Scientist: The target is a Sen15 domain-containing protein from Glomeromycetes, annotated as a tRNA-splicing endonuclease subunit: MRTMNVISALEQITPFCEKYPQSATHLSQVYLDLTKAKAWKEVKVIEIEPLQRCVIFGNANTETETQIIVPCSSSESWSIERITLLFSSLQSFLNKPSYKSVTLAITFPDSTVVYYKVHEGIVPPTNNCVG

The starting design is a 94-residue minibinder: GRRRLEILFSKARARRRRRDDDDARAYRRLRIDLYDDGLYLYIYASADDGDVDFVFTLSAEDFNGADVSVEYDPETNILYIYNGGKRVKFTLRR

The two are predicted to dock like this:
């Protein structure tokens, strides 16, 4: 009996989907994946007008740091220029320079979502080179 | 473990207008390191070992058990990353 929870979640993002209809499917798929499949809390949709798209702010249940998720289509290509614009637009719009990464949420036609974290600058692997 | 793959692509697809040899970004060098916690893509502004423009961390739920492969098309400058049968495209030129 969780059909109402899905409907309620989709209703929260309907205004953003109506404003940016080209990305509505990706936004909806990622929003549901985060709120229902991964059970994230405090998930917010934020529109970034210079990018003509919405992003999602939220926290995984086991983490305290806010993550910035960018819903995308699997057919979409990212370039160095677009990624640079993404970081500069987010920093300027949010006025919070403390984050150094975003996560691309790539949606596929079979409703699968895969997450790729993108860092600006050099970041060592977390599975530590010290053996 | 750790595995490393390095791909050098030196051909700018710039359009061509010009012959000033410092007017466009000519190419990128791509280095890929595979670790237990992800695949790390290091993309450089030039062919030398100088500055790194971006590092990509690829974290997927089943990454450690999934087939991961990388394919680069020099004619389009598109990097294809396959992860468990899912394909993602990155354009590596300006």
């Amino acid at each position: 009996m969780r059909t109402m929870n899905v409907i309620s979640a989709l209703e929260q993002i309907t205004p953003f989907c109506e404003k940016y209809p080209q990305s509505a499917t990706h936004l909806s798929q990622v929003y549901l994946d985060l709120t229902k499949a991964k059970a994230w809390k405090e998930v917010k949709v934020i529109e970034i007008e210079p990018l003509q798209r919405c992003v999602i702010f939220g926290n995984a249940n086991t983490e305290t740091e806010t993550q910035i998720i960018v819903p995308c289509s699997s057919s979409e290509s990212w370039s160095i220029e677009r990624i640079t614009l993404l970081f500069s637009s987010l920093q300027s719009f949010l006025n919070k320079p403390s984050y150094k990464s975003v996560t691309l949420a790539i949606t596929f036609p079979d409703s699968t979502v895969v997450y790729y974290k993108v860092h600006e600058g050099i970041v060592p692997p977390t599975n530590n080179c010290v053996g | 473990g750790r595995r490393r793959l390095e791909i050098l692509f030196s051909k700018a697809r710039a359009r061509r207008r010009r012959r000033d040899d410092d007017d466009a970004r000519a190419y990128r060098r791509l280095r890929i390191d595979l670790y237990d916690d992800g695949l790390y893509l290091y993309i450089y502004a030039s062919a030398d070992d100088g500055d790194v423009d971006f590092v990509f961390t690829l974290s997927a739920e089943d990454f450690n058990g999934a087939d991961v492969s990388v394919e680069y098309d020099p004619e389009t400058n598109i990097l294809y990353i396959y992860n468990g049968g899912k394909r993602v495209k990155f354009t590596l030129r300006r």

Where do they meet?

Colleague: On a hydrophobic target surface that includes helix residues I80 and I83 and strand residues Y116 and V118, bordered by loops around W78 and from G121 to P125. The binder faces it mainly with its strands. The structures and the effect of every swap are inferred from computed models of the interface, not measured.

Scientist: Call the best design so far the baseline. What happens in a trial of binder swaps D37N and V55T?

Colleague: The calculation is essentially indifferent, so the baseline stays. Binder loop position 37 has no lasting contact either way. On strand 3, V55 rests against target G121 and I122, whereas T55 pairs backbones with H119, hydrogen bonds to the backbone of G121 and V123, and touches V123. Binder K86 loses target T112, and the new bonds bring no net gain.

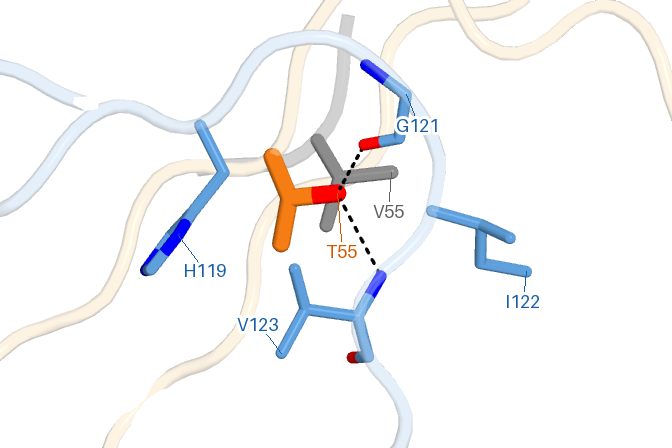
V55T near target H119, G121, I122 and V123, with the old side chain gray, the new one orange and target residues blue. In every panel, a dashed line is a polar contact in that particular model; the discussion ignores those that don't recur across predictions.

Scientist: What about Y42V, V55Y and R94H?

Colleague: That variant is predicted to bind worse, and its placement is uncertain. In the baseline, binder Y42 on strand 2 grazes target I122, V123 and P125, and R94 at the chain's end skims target E81. A bulky tyrosine at 55 may crowd the target loop at G121, but any of the swaps could be responsible.

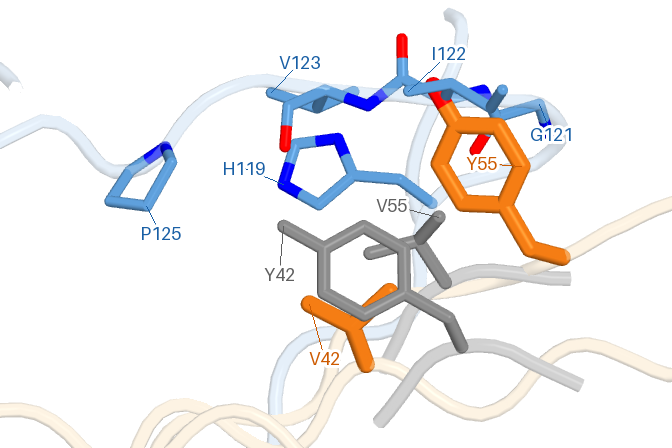
V55Y and Y42V beside target G121, I122, V123 and P125.

Scientist: And R28I, Y35D and Y40L?

Colleague: They are disfavored, leaving no reliable pose. Binder R28, in a loop, has no regular partner, but Y35 and Y40, on strands 1 and 2, both lie against target P125. Aromatic rings stack well on proline, so removing both is a plausible cost.

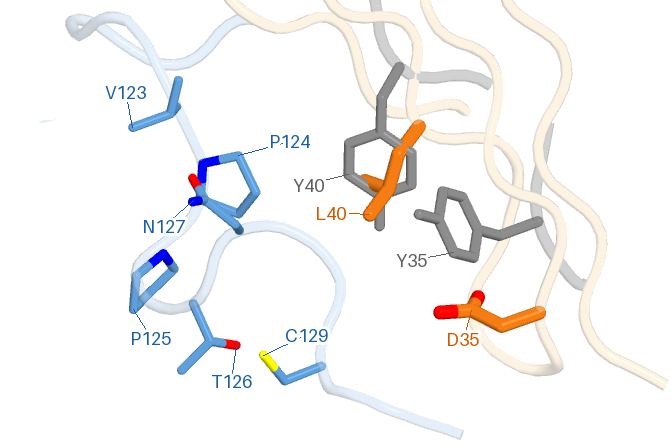
Y40L and Y35D near target P124, P125 and T126.

Scientist: How does R94N fare alone?

Colleague: It is predicted to bind better and becomes the baseline. Either residue only brushes target E81, so the local contact doesn't explain it. The binder settles differently: its F9 and R28 reach target I80, and its D53 pairs backbones with target G121. Meanwhile, binder Y35 leaves P125, F54 leaves I80, and K89 loses a hydrogen bond to target S75.

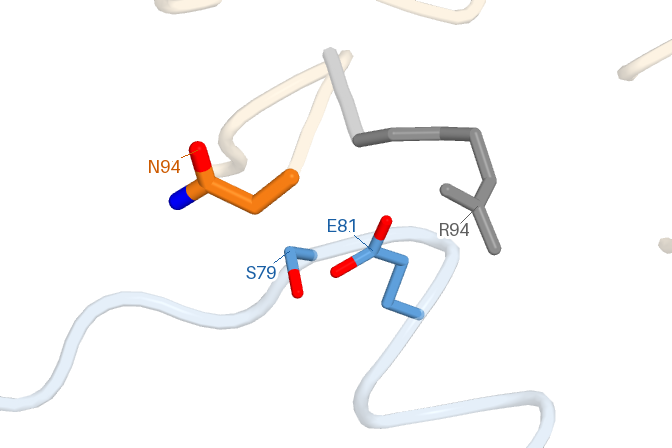
R94N near target S79 and E81.

Scientist: What do F9M, R28L and D53N do?

Colleague: The calculation strongly disfavors them and cannot place the binder with confidence. All three positions have just gained contacts: binder F9, on helix 1, and R28 with target I80, and D53, on strand 3, with G121. Asparagine can still make a backbone bond, so the cause may be altered packing around I80 or the lost charges.

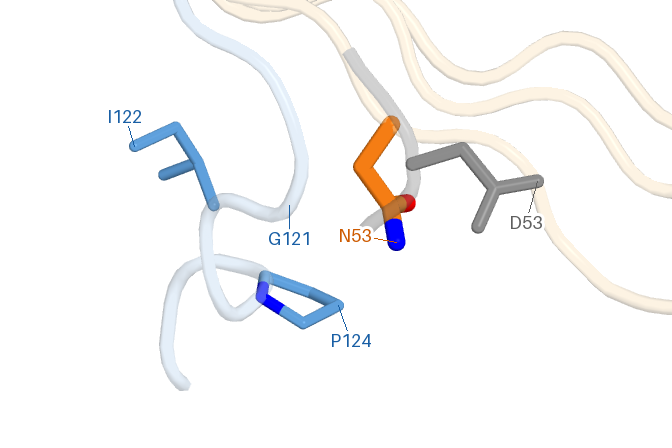
D53N beside target G121, I122 and P124.

Scientist: Take R2K, R87L and K89D.

Colleague: Predicted binding is much worse, with no dependable pose. Binder R2 makes no consistent contact. On strand 6, R87 skims target S74 and F108, and K89 leans on target S77. Removing two positive charges and adding a negative one near target E76 could be unfavorable, though no swap is isolated.

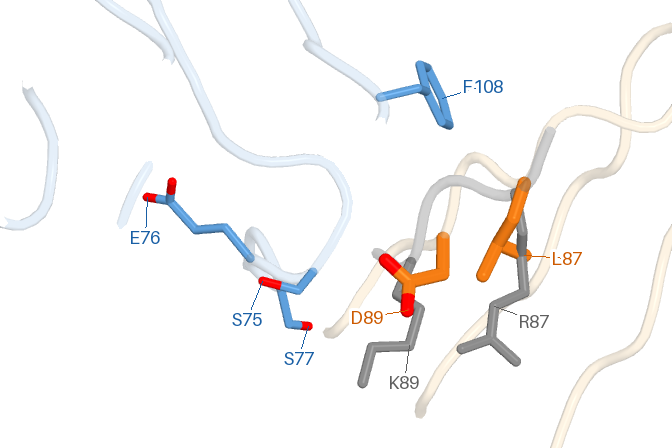
K89D and R87L near target S75, E76, S77 and F108.

Scientist: What of F56L, L58A and L92F?

Colleague: These are predicted to destabilize the complex, whose arrangement becomes unclear. On binder strand 3, F56 covers target I83 and V118, and L58 meets Y116. Shrinking both may leave that hydrophobic surface underfilled. Binder L92, in the tail, only grazes target I80, and a larger ring there has an unknown share in the result.

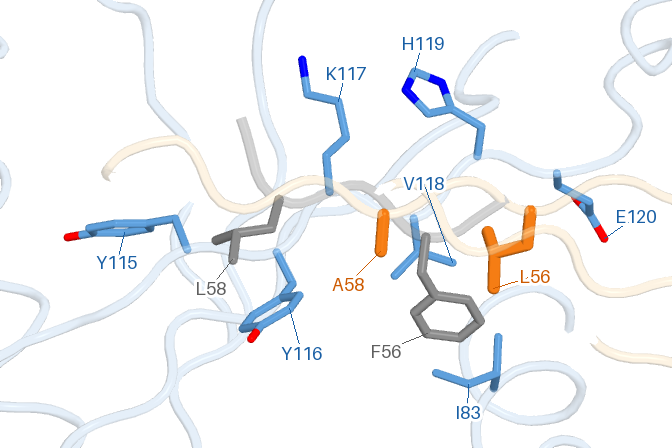
F56L and L58A facing target I83, Y116 and V118.

Scientist: And L92P by itself?

Colleague: It is heavily disfavored, and no trustworthy pose emerges. Losing a light touch on target I80 seems too little to explain that. Proline restricts the backbone and lacks an amide hydrogen, so it may distort the end of binder strand 6, where T91 pairs with target W78.

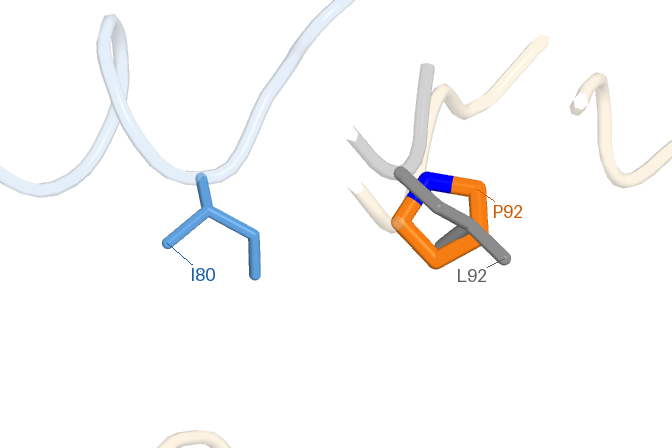
L92P near target I80.

Scientist: How about E61D, I81V and F90N?

Colleague: The complex is predicted to be far less stable, and its geometry is uncertain. Binder E61, in a loop, forms a salt bridge with target K38. Binder I81, on strand 5, touches target Y116, and F90, on strand 6, spans target W78, S79 and I80. Each swap shortens a contacting side chain, and asparagine also brings a polar group to a largely greasy patch.

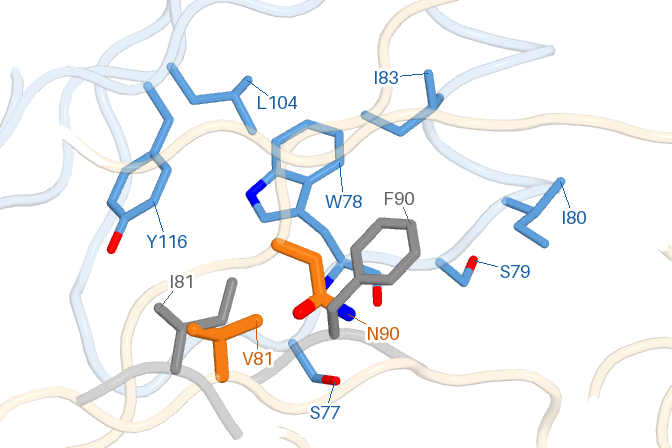
F90N and I81V near target W78, S79, I80 and Y116.

Scientist: What does I43L do?

Colleague: It is predicted to bind worse, without a settled pose. Binder I43, on strand 2, sits against target I80. Leucine is similar in size and hydrophobicity, so shape probably matters: isoleucine branches closer to the backbone, which suits a strand and may fit I80 more closely.

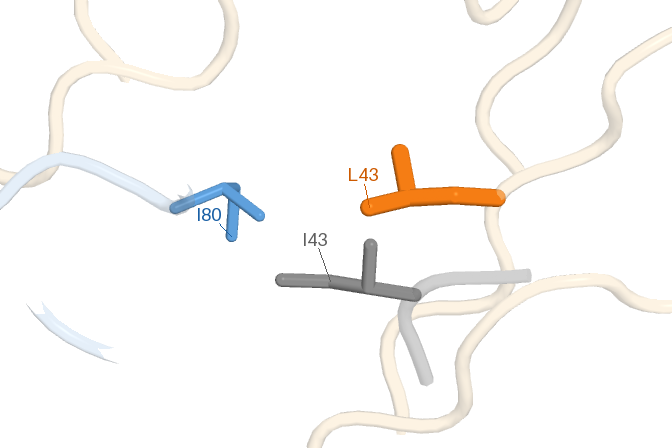
I43L beside target I80.

Scientist: Now F56I, D62E and I81W?

Colleague: The calculation favors this set, and it becomes the baseline. Binder W81 keeps the contact with target Y116 and adds a hydrogen bond, which isoleucine's side chain cannot make. Binder I56 holds target V118 but gives up I83, and loop residue E62 only brushes target Y115. Binder Y42 also loses P125, and T91 loses S79. The tryptophan is an appealing explanation, but the credit is shared.

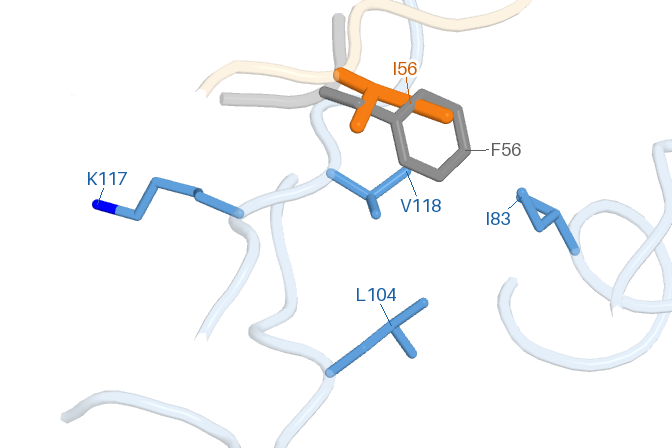
F56I near target I83, L104 and V118.

Scientist: What happens with F54Q?

Colleague: It is predicted to destabilize the complex severely, and the binder can't be placed reliably. Binder F54, on strand 3, nestles among target I83, T84, F87, V118 and E120. As this is the only swap, the loss belongs to that position. A polar, flexible glutamine presumably can't replace a ring in such a hydrophobic pocket.

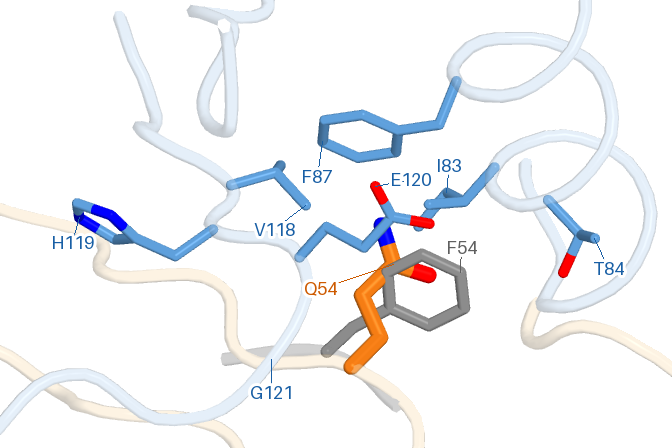
F54Q among target I83, T84, F87, V118 and E120.

Scientist: And Y42F, F54A and F90M?

Colleague: They are strongly disfavored, with the docking left in doubt. Binder Y42 has no stable contact in this baseline. Alanine would leave the pocket around binder F54 mostly empty, and methionine replaces the F90 ring that lies across target W78, S79, I80 and I83. Given F54Q, the change at 54 might be enough.

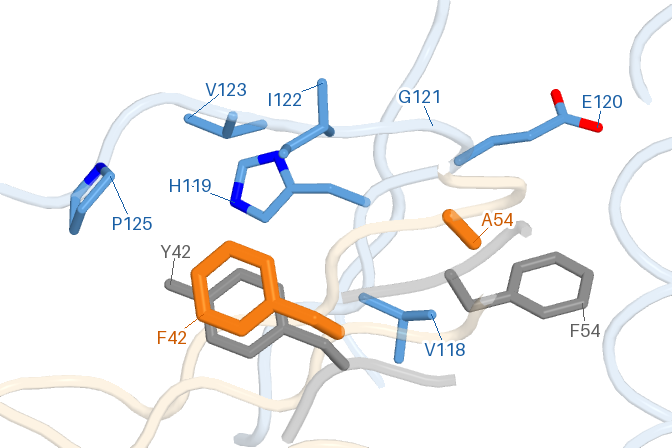
F54A and Y42F near target V118, E120, I122 and P125.

Scientist: What about F9V with V52H?

Colleague: Much weaker binding is predicted, and no convincing pose. Binder F9 touches target I80, and binder V52, in a loop, touches target I122. Valine may be too short for the first contact, or histidine too polar and bulky for the second.

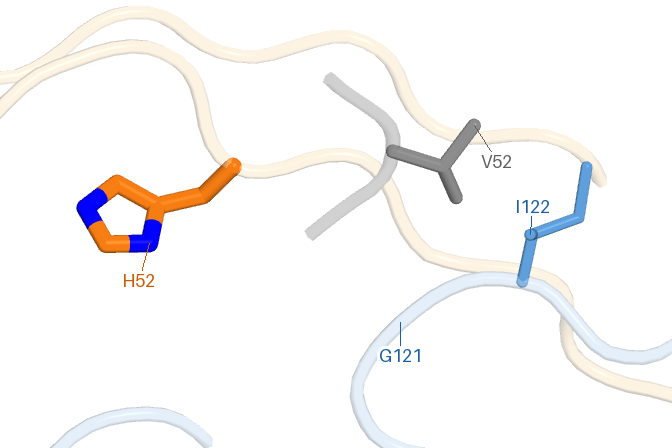
V52H beside target G121 and I122.

Scientist: Consider V55T, T57V and F90I.

Colleague: The calculation disfavors them sharply and leaves the binding mode unresolved. Binder V55 and T57 pair backbones with target H119 and K117, which the new residues could also do in principle. V55T was part of a neutral trial, so suspicion falls more on losing the binder's F90 ring, although T57V isn't excluded.

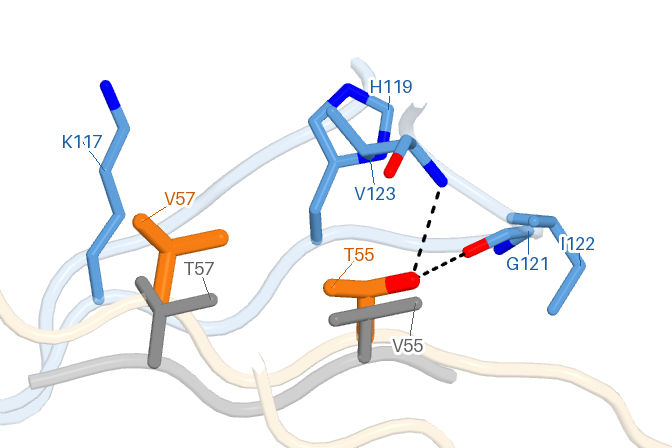
V55T and T57V along target K117, H119, G121 and V123.

Scientist: How do F54N and K89P fare?

Colleague: They are predicted to bind far worse. The binder moves, and its N54 merely skims target I80 and T84 instead of filling the pocket. Binder P89 grazes target S74, E76 and W78, where lysine only grazed W78. Binder Y42 gains V123 and T91 regains S79, but F9 leaves I80, and the hydrogen bonds from D53 to G121 and W81 to Y116 disappear. This fits the other losses at 54, though proline may also disturb strand 6.

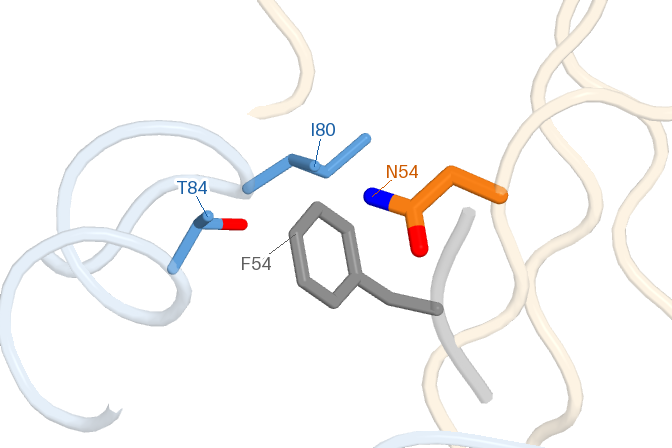
F54N near target I80 and T84.

Scientist: What do L5P and N83V do?

Colleague: They are predicted to stabilize the complex and are carried into the baseline. Binder position 5, on helix 1, has no lasting contact before or after. On strand 5, N83 brushes target V114 and Y116, and V83 only Y116, so direct contacts explain little. Elsewhere, binder F54 regains target I80, E62 hydrogen bonds to the Y115 backbone, and T91 touches S79. Binder F9 loses I80, F90 loses S79, and W81 loses its hydrogen bond, so that bond appears dispensable.

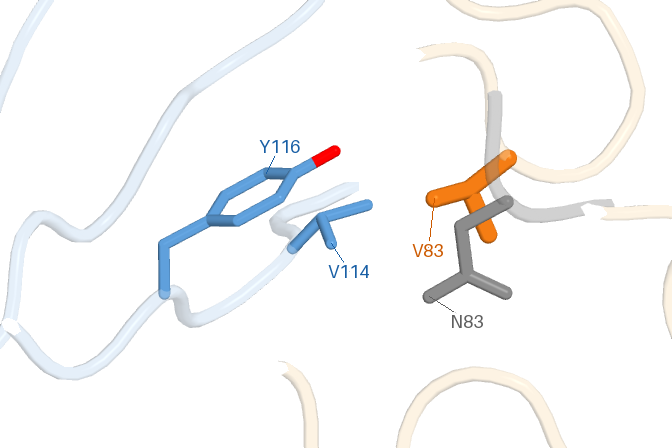
N83V near target V114 and Y116.

Scientist: And G50D, V55T and T57I?

Colleague: This combination is favored and becomes the baseline. Binder loop position 50 stays without a regular partner. Binder T55 keeps the backbone pairing with target H119, adds hydrogen bonds to the G121 and V123 backbone, and touches V123. Binder I57 keeps its pairing with K117 and now rests against K117 and V123. Binder Y42 gains target I122 and a bond to the V123 backbone, while V52 reaches G121. Since V55T brought no gain earlier, it may need these neighbors, or the benefit may come from the other swaps.

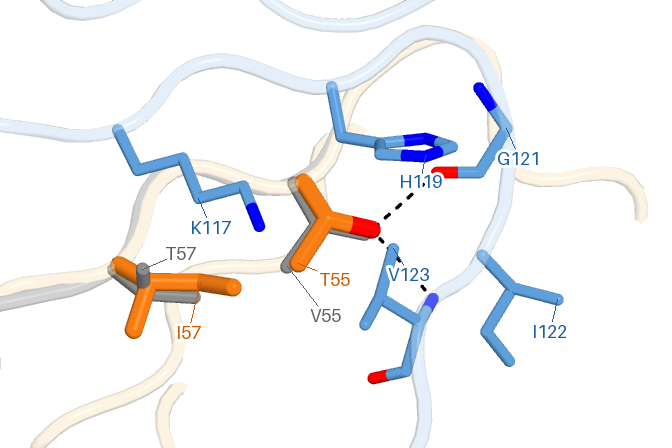
V55T and T57I along target K117, H119, G121 and V123.

Scientist: Which design is best overall?

Colleague: That one, which is predicted to bind far better than the start and has a confidently modelled interface. It carries L5P, G50D, V55T, F56I, T57I, D62E, I81W, N83V and R94N.

Its sequence is: GRRRPEILFSKARARRRRRDDDDARAYRRLRIDLYDDGLYLYIYASADDDDVDFTIILSAEEFNGADVSVEYDPETNILYWYVGGKRVKFTLRN

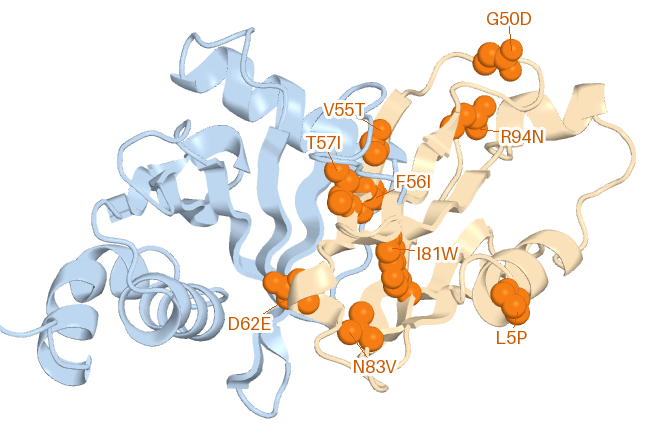
The final complex, with the target pale blue, the binder pale orange and side chains that differ from the start as orange spheres.

Scientist: So what does this target want from a binder?

Colleague: The predictions favor two binder strands paired with the target's backbone, with hydrophobic side chains between them. Strand 3 runs along target K117 to G121, and strand 6 along W78 to I80. The clearest side-chain preferences are phenylalanine at binder 54, in the pocket by target I83 and F87, and isoleucine at 43, against I80. Phenylalanine at 90, on target W78, also looks important, though it never changes alone.

In the best model, binder I56, L58, W81 and V88 surround target Y116 with hydrophobic groups. Small, polar T55 bonds to the backbone of the target's G121 loop, with hydrophobic I57 beside it. At the edges, binder Y35 and Y40 cover target P125, and K86 forms a salt bridge with target D110.

The calculation argues against polar residues at binder 54, leucine at 43 and proline at 92. Less certainly, because the swaps come in groups, it disfavors removing the rings at 35, 40 and 90, shrinking 58, or making strand 6 more negative.